Charged side chains, a polar loop and a pair of tryptophans lie close together on this target, an HTH MarR-type domain-containing protein from Rhodococcus. A binder must fit that mixed surface while repaying the cost of stripping water from polar groups. All structures and binding changes here are computed by modelling the interface, not measured.

Target: MSPSYGRTAALDGCIDTHRADSQYELVSTVLRLATLARTQFGDALKPAGMSWARYEVLALLCRNGPSSYREVGAELARHRTSIKSTVAALEESGHVTRSPDWKWPQRLLVEATESGRRAVTRAEKALHRNAIPVETADEYPTALEALRRLERTWTQPRLLP

Starting binder, with two helices and 63 residues: PTPEEAHAYRRELYRYYTSKVSAYKGRLIAAGVSDEESERLADEYWKAQKAKIDKKFEAFLAQ

Folding the sequences together gives this model.
């Protein structure tokens, strides 16, 4: 007895190229998009001499001001060890400084320097010039909303009866 | 104020004022100001906003 399920070519037209939404397809797609985005934005940043890993930390510091390793790691979903390594490279390049918090001196705060702020400006110009244009730019808010719903789902504690 | 409140307030100040600097730079570019001059003017504007952030933060800590 043959299954009555659709085949790629016969019943579900675009299914093989888009696949029905399932949890596994969503996770696969997100991981592939992250890889593609890192490659594309990394390539776009090359003329500015910046990596994506360094850019995202530096840009965050410009937006948020002085921040601890833990705060940066939490906002970027990156491990504190990776943040420390990135900050060390940024400090060596003169893009950030580290200092003890005056109120809590055991806590180091990382802050973008004037040079770091200019480096972010140049990096963002390079992204604007060199990133592949998205033909569906009007759909960015819809896509962002969907991705933010996934993010909430994945950060919620899993309840196990 | 608690340390957590002070840090959150400072972060809020930075987010607000850096957004204003970005908007200012956008207006300069739209008005035809060159990239180099837009960057210079935005940097001056940021230094003024940074001074406001520091003043507001110090006042918050003094409450």
């Amino acid at each position: 007895m043959s299954p009555s399920y659709g085949r790629t070519a016969a019943l579900d037209g675009c299914i093989d190229t888009h696949r029905a939404d399932s949890q596994y397809e969503l996770v696969s797609t997100v991981l592939r998009l992250a890889t593609l985005a890192r490659t594309q934005f990394g390539d776009a940043l090359k003329p500015a001499g910046m990596s994506w890993a360094r850019y995202e930390v530096l840009a965050l510091l410009c937006r948020n001001g002085p921040s601890s390793y833990r705060e940066v790691g939490a906002e970027l979903a990156r491990h504190r060890t990776s943040i420390k390594s990135t900050v060390a490279a940024l400090e060596e390049s003169g893009h950030v400084t580290r200092s003890p918090d005056w109120k809590w001196p055991q806590r180091l705060l990382v802050e973008a320097t004037e040079s770091g702020r200019r480096a972010v400006t140049r990096a963002e110009k390079a992204l604007h010039r060199n990133a592949i244009p998205v033909e569906t730019a009007d759909e960015y808010p819809t896509a962002l909303e969907a991705l933010r719903r996934l993010e909430r789902t994945w950060t919620q504690p899993r309840l196990l009866p | 104020p608690t340390p957590e409140e002070a840090h959150a307030y400072r972060r809020e100040l930075y987010r607000y004022y850096t957004s204003k600097v970005s908007a200012y730079k956008g207006r300069l570019i739209a008005a035809g100001v060159s990239d180099e001059e837009s960057e210079r003017l935005a940097d001056e504007y940021w230094k003024a906003q940074k001074a406001k952030i520091d003043k507001k933060f110090e006042a918050f800590l003094a409450q």

Each trial alters the working design, the best so far, and is compared with it. Replacements are always in the binder.

Trp46, in the binder's second helix, rests against target Arg117. Is W46D bad news for predicted binding?

Result: Yes, very. The model cannot place the variant reliably. Aspartate could attract arginine, but probably cannot substitute for the broad face of an indole ring.

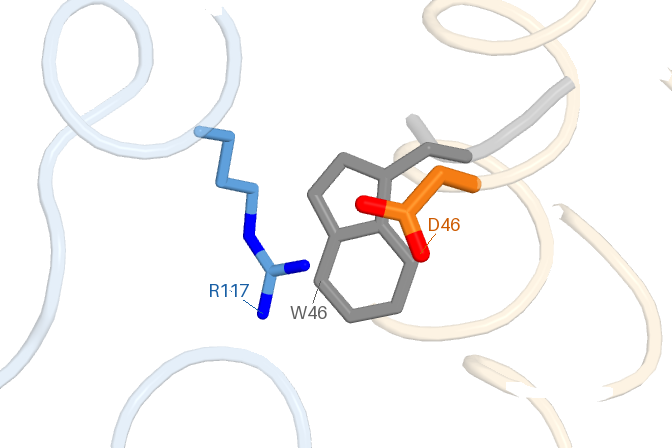
W46D beside target Arg117, overlaid on the earlier pose, with the old side chain gray, the new one orange and target residues blue. Here and below, any dashes link polar atoms that lie close in one sampled model; some don't hold up in repeat predictions, and the text doesn't count them.

Arg11, in the binder's first helix, lies against target Asn64. Could R11L boost predicted affinity?

Result: No, it likely reduces it sharply, and no dependable pose emerges. Leucine may be too short and nonpolar for these surroundings.

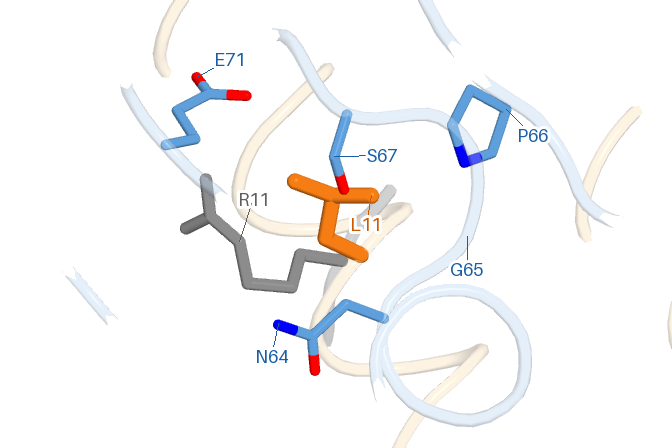
R11L on the earlier pose, with target Asn64, Pro66 and Glu71.

Besides Arg11 at Asn64, the binder's first helix sets Tyr14 across the target loop of Asn64, Gly65 and Pro66. Does R11K with Y14R make a stronger predicted partner?

Result: No, a far weaker one, with no settled placement. Lysine keeps the charge at 11 while the ring at 14 disappears, but their effects cannot be separated.

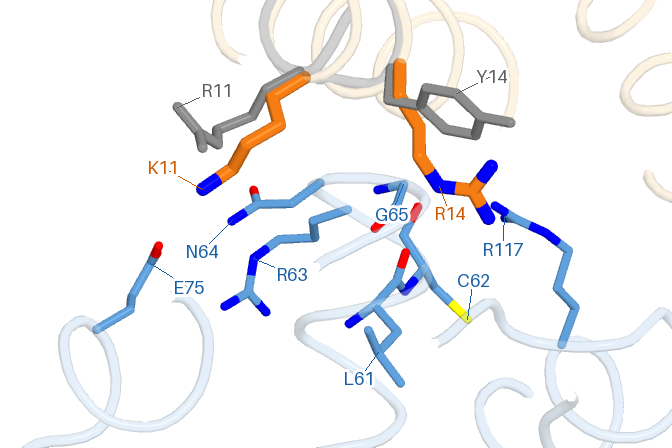
R11K and Y14R on the earlier pose, with target Asn64, Gly65 and Glu75.

Would Y14Q alone, replacing the ring on that loop, give a stronger or weaker candidate?

Result: Much weaker, the model suggests, and its position is uncertain. A flexible amide probably covers the loop less well than a flat ring.

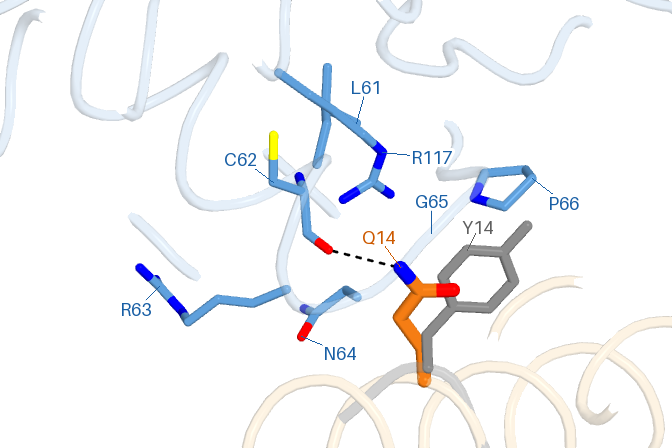
Y14Q with target Asn64, Gly65 and Pro66.

His7, in the binder's first helix, hydrogen-bonds to target Glu71 and Arg107. What does H7E do to the modelled complex?

Result: It greatly weakens it, leaving no trustworthy pose. Glutamate might suit Arg107, but could repel Glu71.

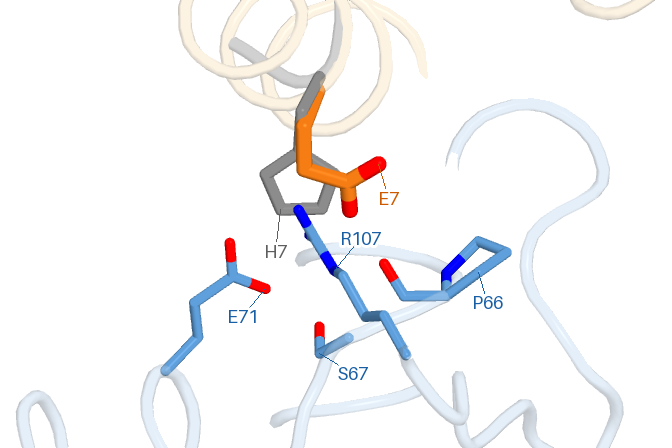
H7E on the earlier pose, with target Glu71 and Arg107.

Leu61, near the end of the binder's second helix, leans on target Trp102. Does L61G harm predicted binding?

Result: Yes, badly. Glycine hardly reaches Trp102, and binder His7 loses its bond to Arg107, although binder Arg11 gains a salt bridge to Glu75. Lost hydrophobic contact and a looser helix are plausible causes.

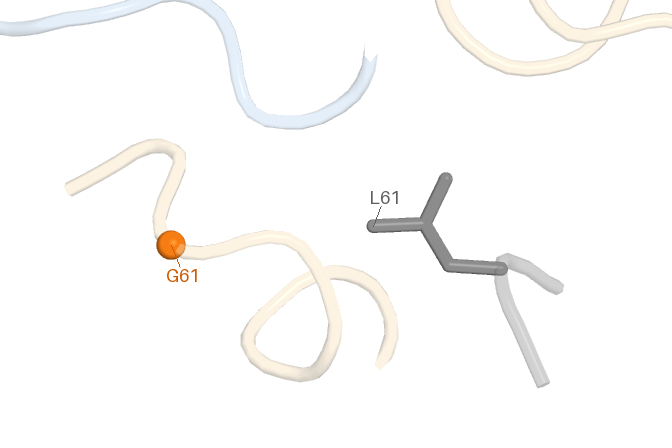
L61G, with the old binder overlaid on the new pose.

In the binder's first helix, Arg10 touches target Pro66, while Arg15 bonds backbone to backbone with Arg63, hydrogen-bonds to Asn64 and pairs with Glu75. Could R10Q with R15W raise predicted affinity?

Result: No, it likely falls steeply, with no reliable pose. Tryptophan cannot keep the Glu75 salt bridge, though either replacement could be responsible.

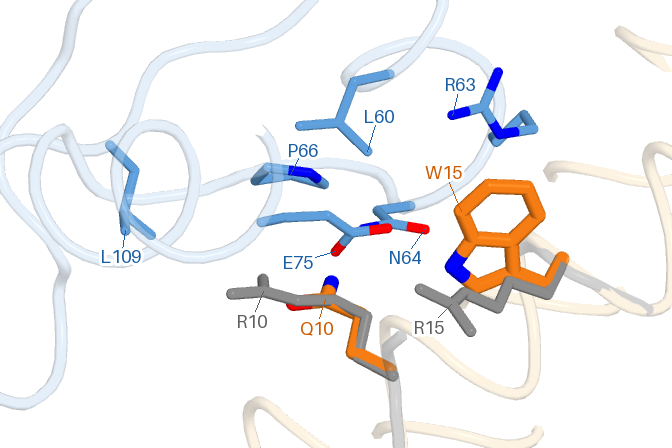
R10Q and R15W on the earlier pose, with target Asn64, Pro66 and Glu75.

Does R11N, changing the binder's contact with Asn64, offer the target a stronger predicted partner?

Result: No, a much weaker one that the model cannot position with confidence. Polarity alone seems insufficient, so arginine's reach or charge may matter.

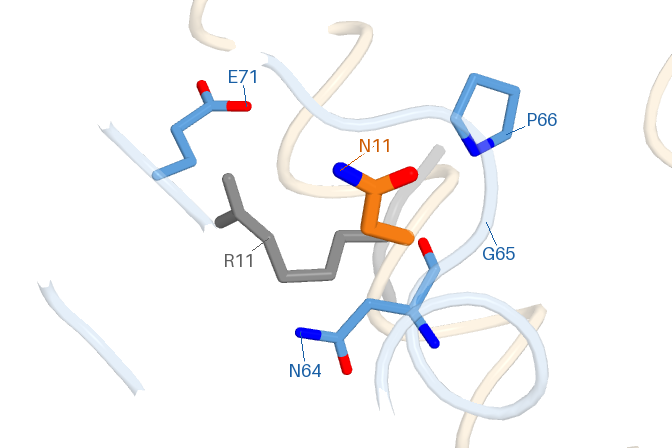
R11N on the earlier pose, with target Asn64 and Glu71.

Binder Arg15 engages target Arg63, Asn64 and Glu75, and Glu39 in the second helix touches target Thr121. Is R15Y with E39Q a stronger or weaker candidate?

Result: Far weaker by prediction, and without a convincing pose. Losing the Glu75 salt bridge again is a possible cause, but neither replacement is isolated.

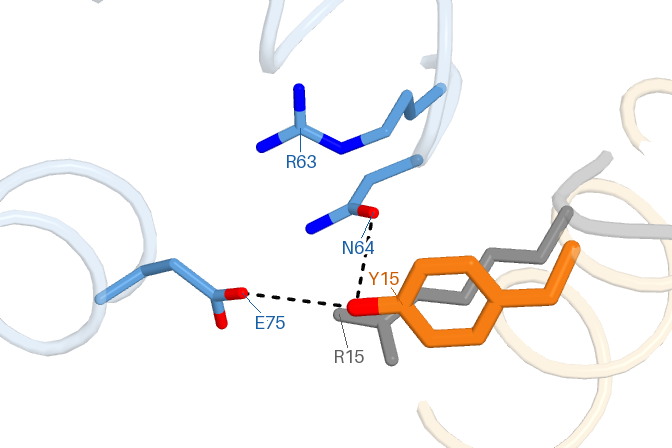
R15Y with target Arg63, Asn64 and Glu75.

How does R11Y, at the binder position touching Asn64, affect the complex's computed strength?

Result: It lowers it greatly. Tyrosine hydrogen-bonds to target Asn64 and touches Ser67 and Glu71, but the pose shifts. Binder Arg10 leaves Pro66, and Tyr14 leaves Asn64 and Gly65. The rigid ring seems to gain contacts at its neighbours' expense.

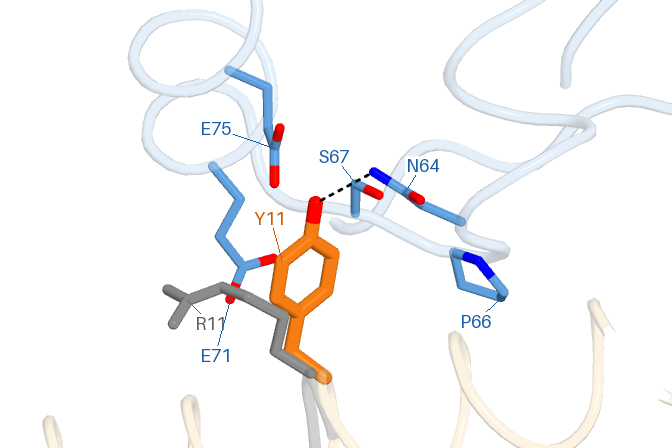
R11Y with target Asn64, Ser67 and Glu71, the old binder overlaid on the new pose.

Binder Tyr14 covers the target's Asn64 to Pro66 loop, and Glu39 meets Thr121. Is Y14I with E39D bad news for predicted binding?

Result: Yes, very bad. Asp39 pairs with target Lys125, but Ile14 misses Pro66. The pose shifts, separating binder Arg10 from Pro66 and Lys47 from Glu114. Poorer loop coverage would fit the Y14Q result, though E39D may contribute.

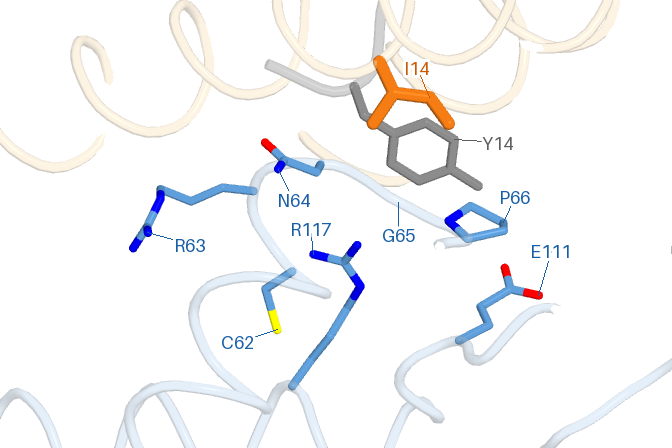
Y14I with target Asn64, Gly65 and Pro66.

Pro3, at the start of the binder's first helix, sits against target Trp104. Could P3E boost predicted affinity?

Result: Yes, it likely does. Glu3 keeps the Trp104 contact and adds a salt bridge to target Arg107, while binder Leu61 also reaches Trp104. The added charge pairing probably helps. P3E joins the working design.

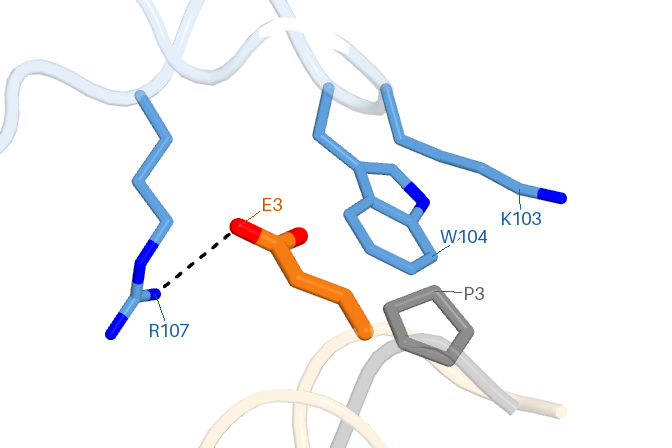
P3E with target Trp104 and Arg107.

Binder His7 now hydrogen-bonds to target Asp101 and Arg107 and lies against the latter. Does H7R make a stronger predicted partner?

Result: No, a far weaker one. Arg7 forms salt bridges with target Glu71 and Asp101 but brings positive charge close to Arg107, and binder Leu61 loses Trp104. Repulsion may offset the new pairings.

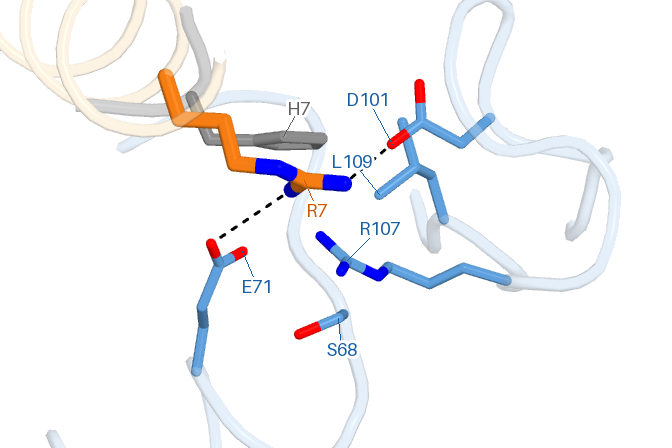
H7R with target Glu71, Asp101 and Arg107.

Binder His7 bonds to Asp101 and Arg107, whereas Ser22, further along its helix, has no lasting target contact. Would H7R with S22K be stronger or weaker?

Result: Much weaker, the model indicates, with no secure pose. H7R already fares poorly alone, so the role of S22K is unclear.

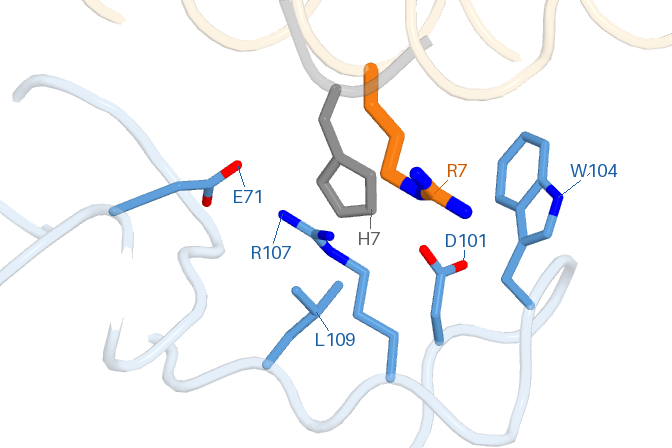
H7R on the earlier pose, with target Glu71, Asp101 and Arg107.

Binder Arg10 rests on target Pro66. What does R10F do to the modelled complex?

Result: It weakens it greatly. The binder takes a different pose, with Phe10 making no stable target contact. Rings often stack on proline, but this position may need a flexible or charged side chain.

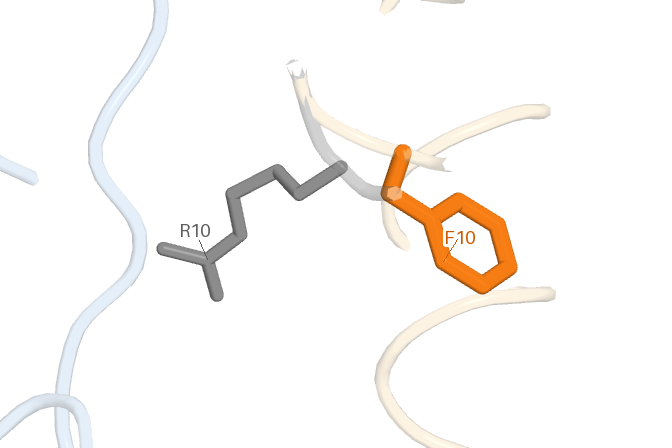
R10F, with the old binder overlaid on the new pose.

Binder His7 bonds to Asp101 and Arg107, while Lys20, in the same helix, makes no steady target contact. Does H7R with K20L hurt predicted binding?

Result: No, it stays about level, and the working design is unchanged. Arg7 pairs with target Glu71 and still crowds Arg107, while Leu20 remains off the interface. K20L appears to offset the cost of H7R, for reasons the contacts do not reveal.

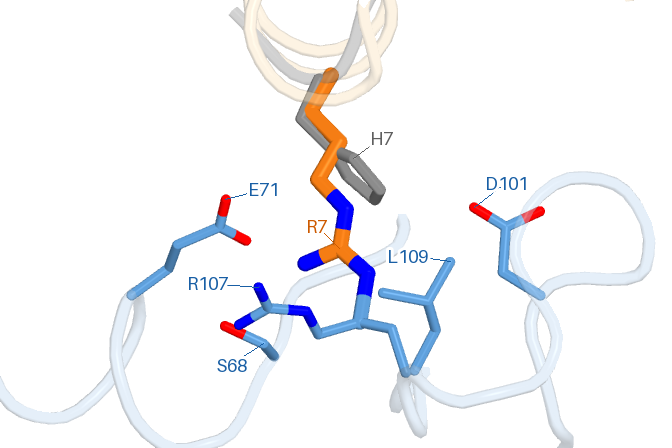
H7R with target Glu71, Asp101 and Arg107.

In the binder's first helix, Thr18 grazes target Cys62 and Arg63, and Ser19 has no regular target contact. Could T18S with S19A raise predicted affinity?

Result: Yes, it likely does, and both are kept. Ser18 hydrogen-bonds to the backbone of Cys62 and Arg63, while Ala19 stays clear of the target. Binder Arg11 gains a salt bridge to Glu71, Lys25 reaches Thr121 and Ile29 reaches Lys125, though Glu39 loses a pairing with Lys125 and Leu61 leaves Trp104. Serine may fit closer and alanine may steady the helix, but neither is tested alone.

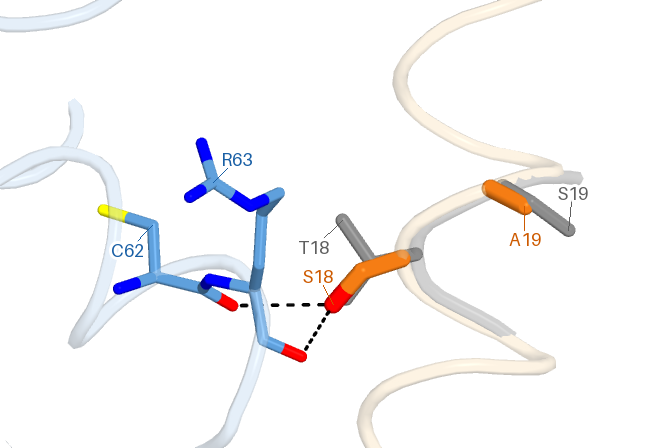
T18S and S19A with target Cys62 and Arg63.

The best design overall carries P3E, T18S and S19A, and is predicted to bind better than the start through a confidently modelled interface.

Final binder: PTEEEAHAYRRELYRYYSAKVSAYKGRLIAAGVSDEESERLADEYWKAQKAKIDKKFEAFLAQ

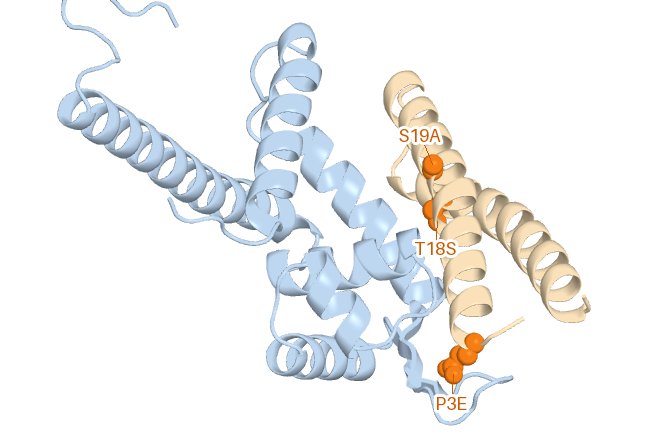
The final complex, with the target pale blue, the binder pale orange and changed side chains as orange spheres.

For this target, the predictions favor a first helix that follows the Cys62 to Pro66 stretch, with arginines at binder positions 10 and 11 and a tyrosine ring at 14. Arginine at 15 facing Glu75 and a small hydroxyl at 18 also appear suitable, though both are tested only in paired replacements. Near target Arg107, they favor glutamate at 3 and histidine at 7, where arginine breaks even only alongside K20L. The second helix is best left with tryptophan at 46 against Arg117 and a hydrophobic side chain at 61 against Trp102. The models argue against shrinking these packing residues, putting an acid at 7, or introducing rings at 10 or 11 that displace the binder.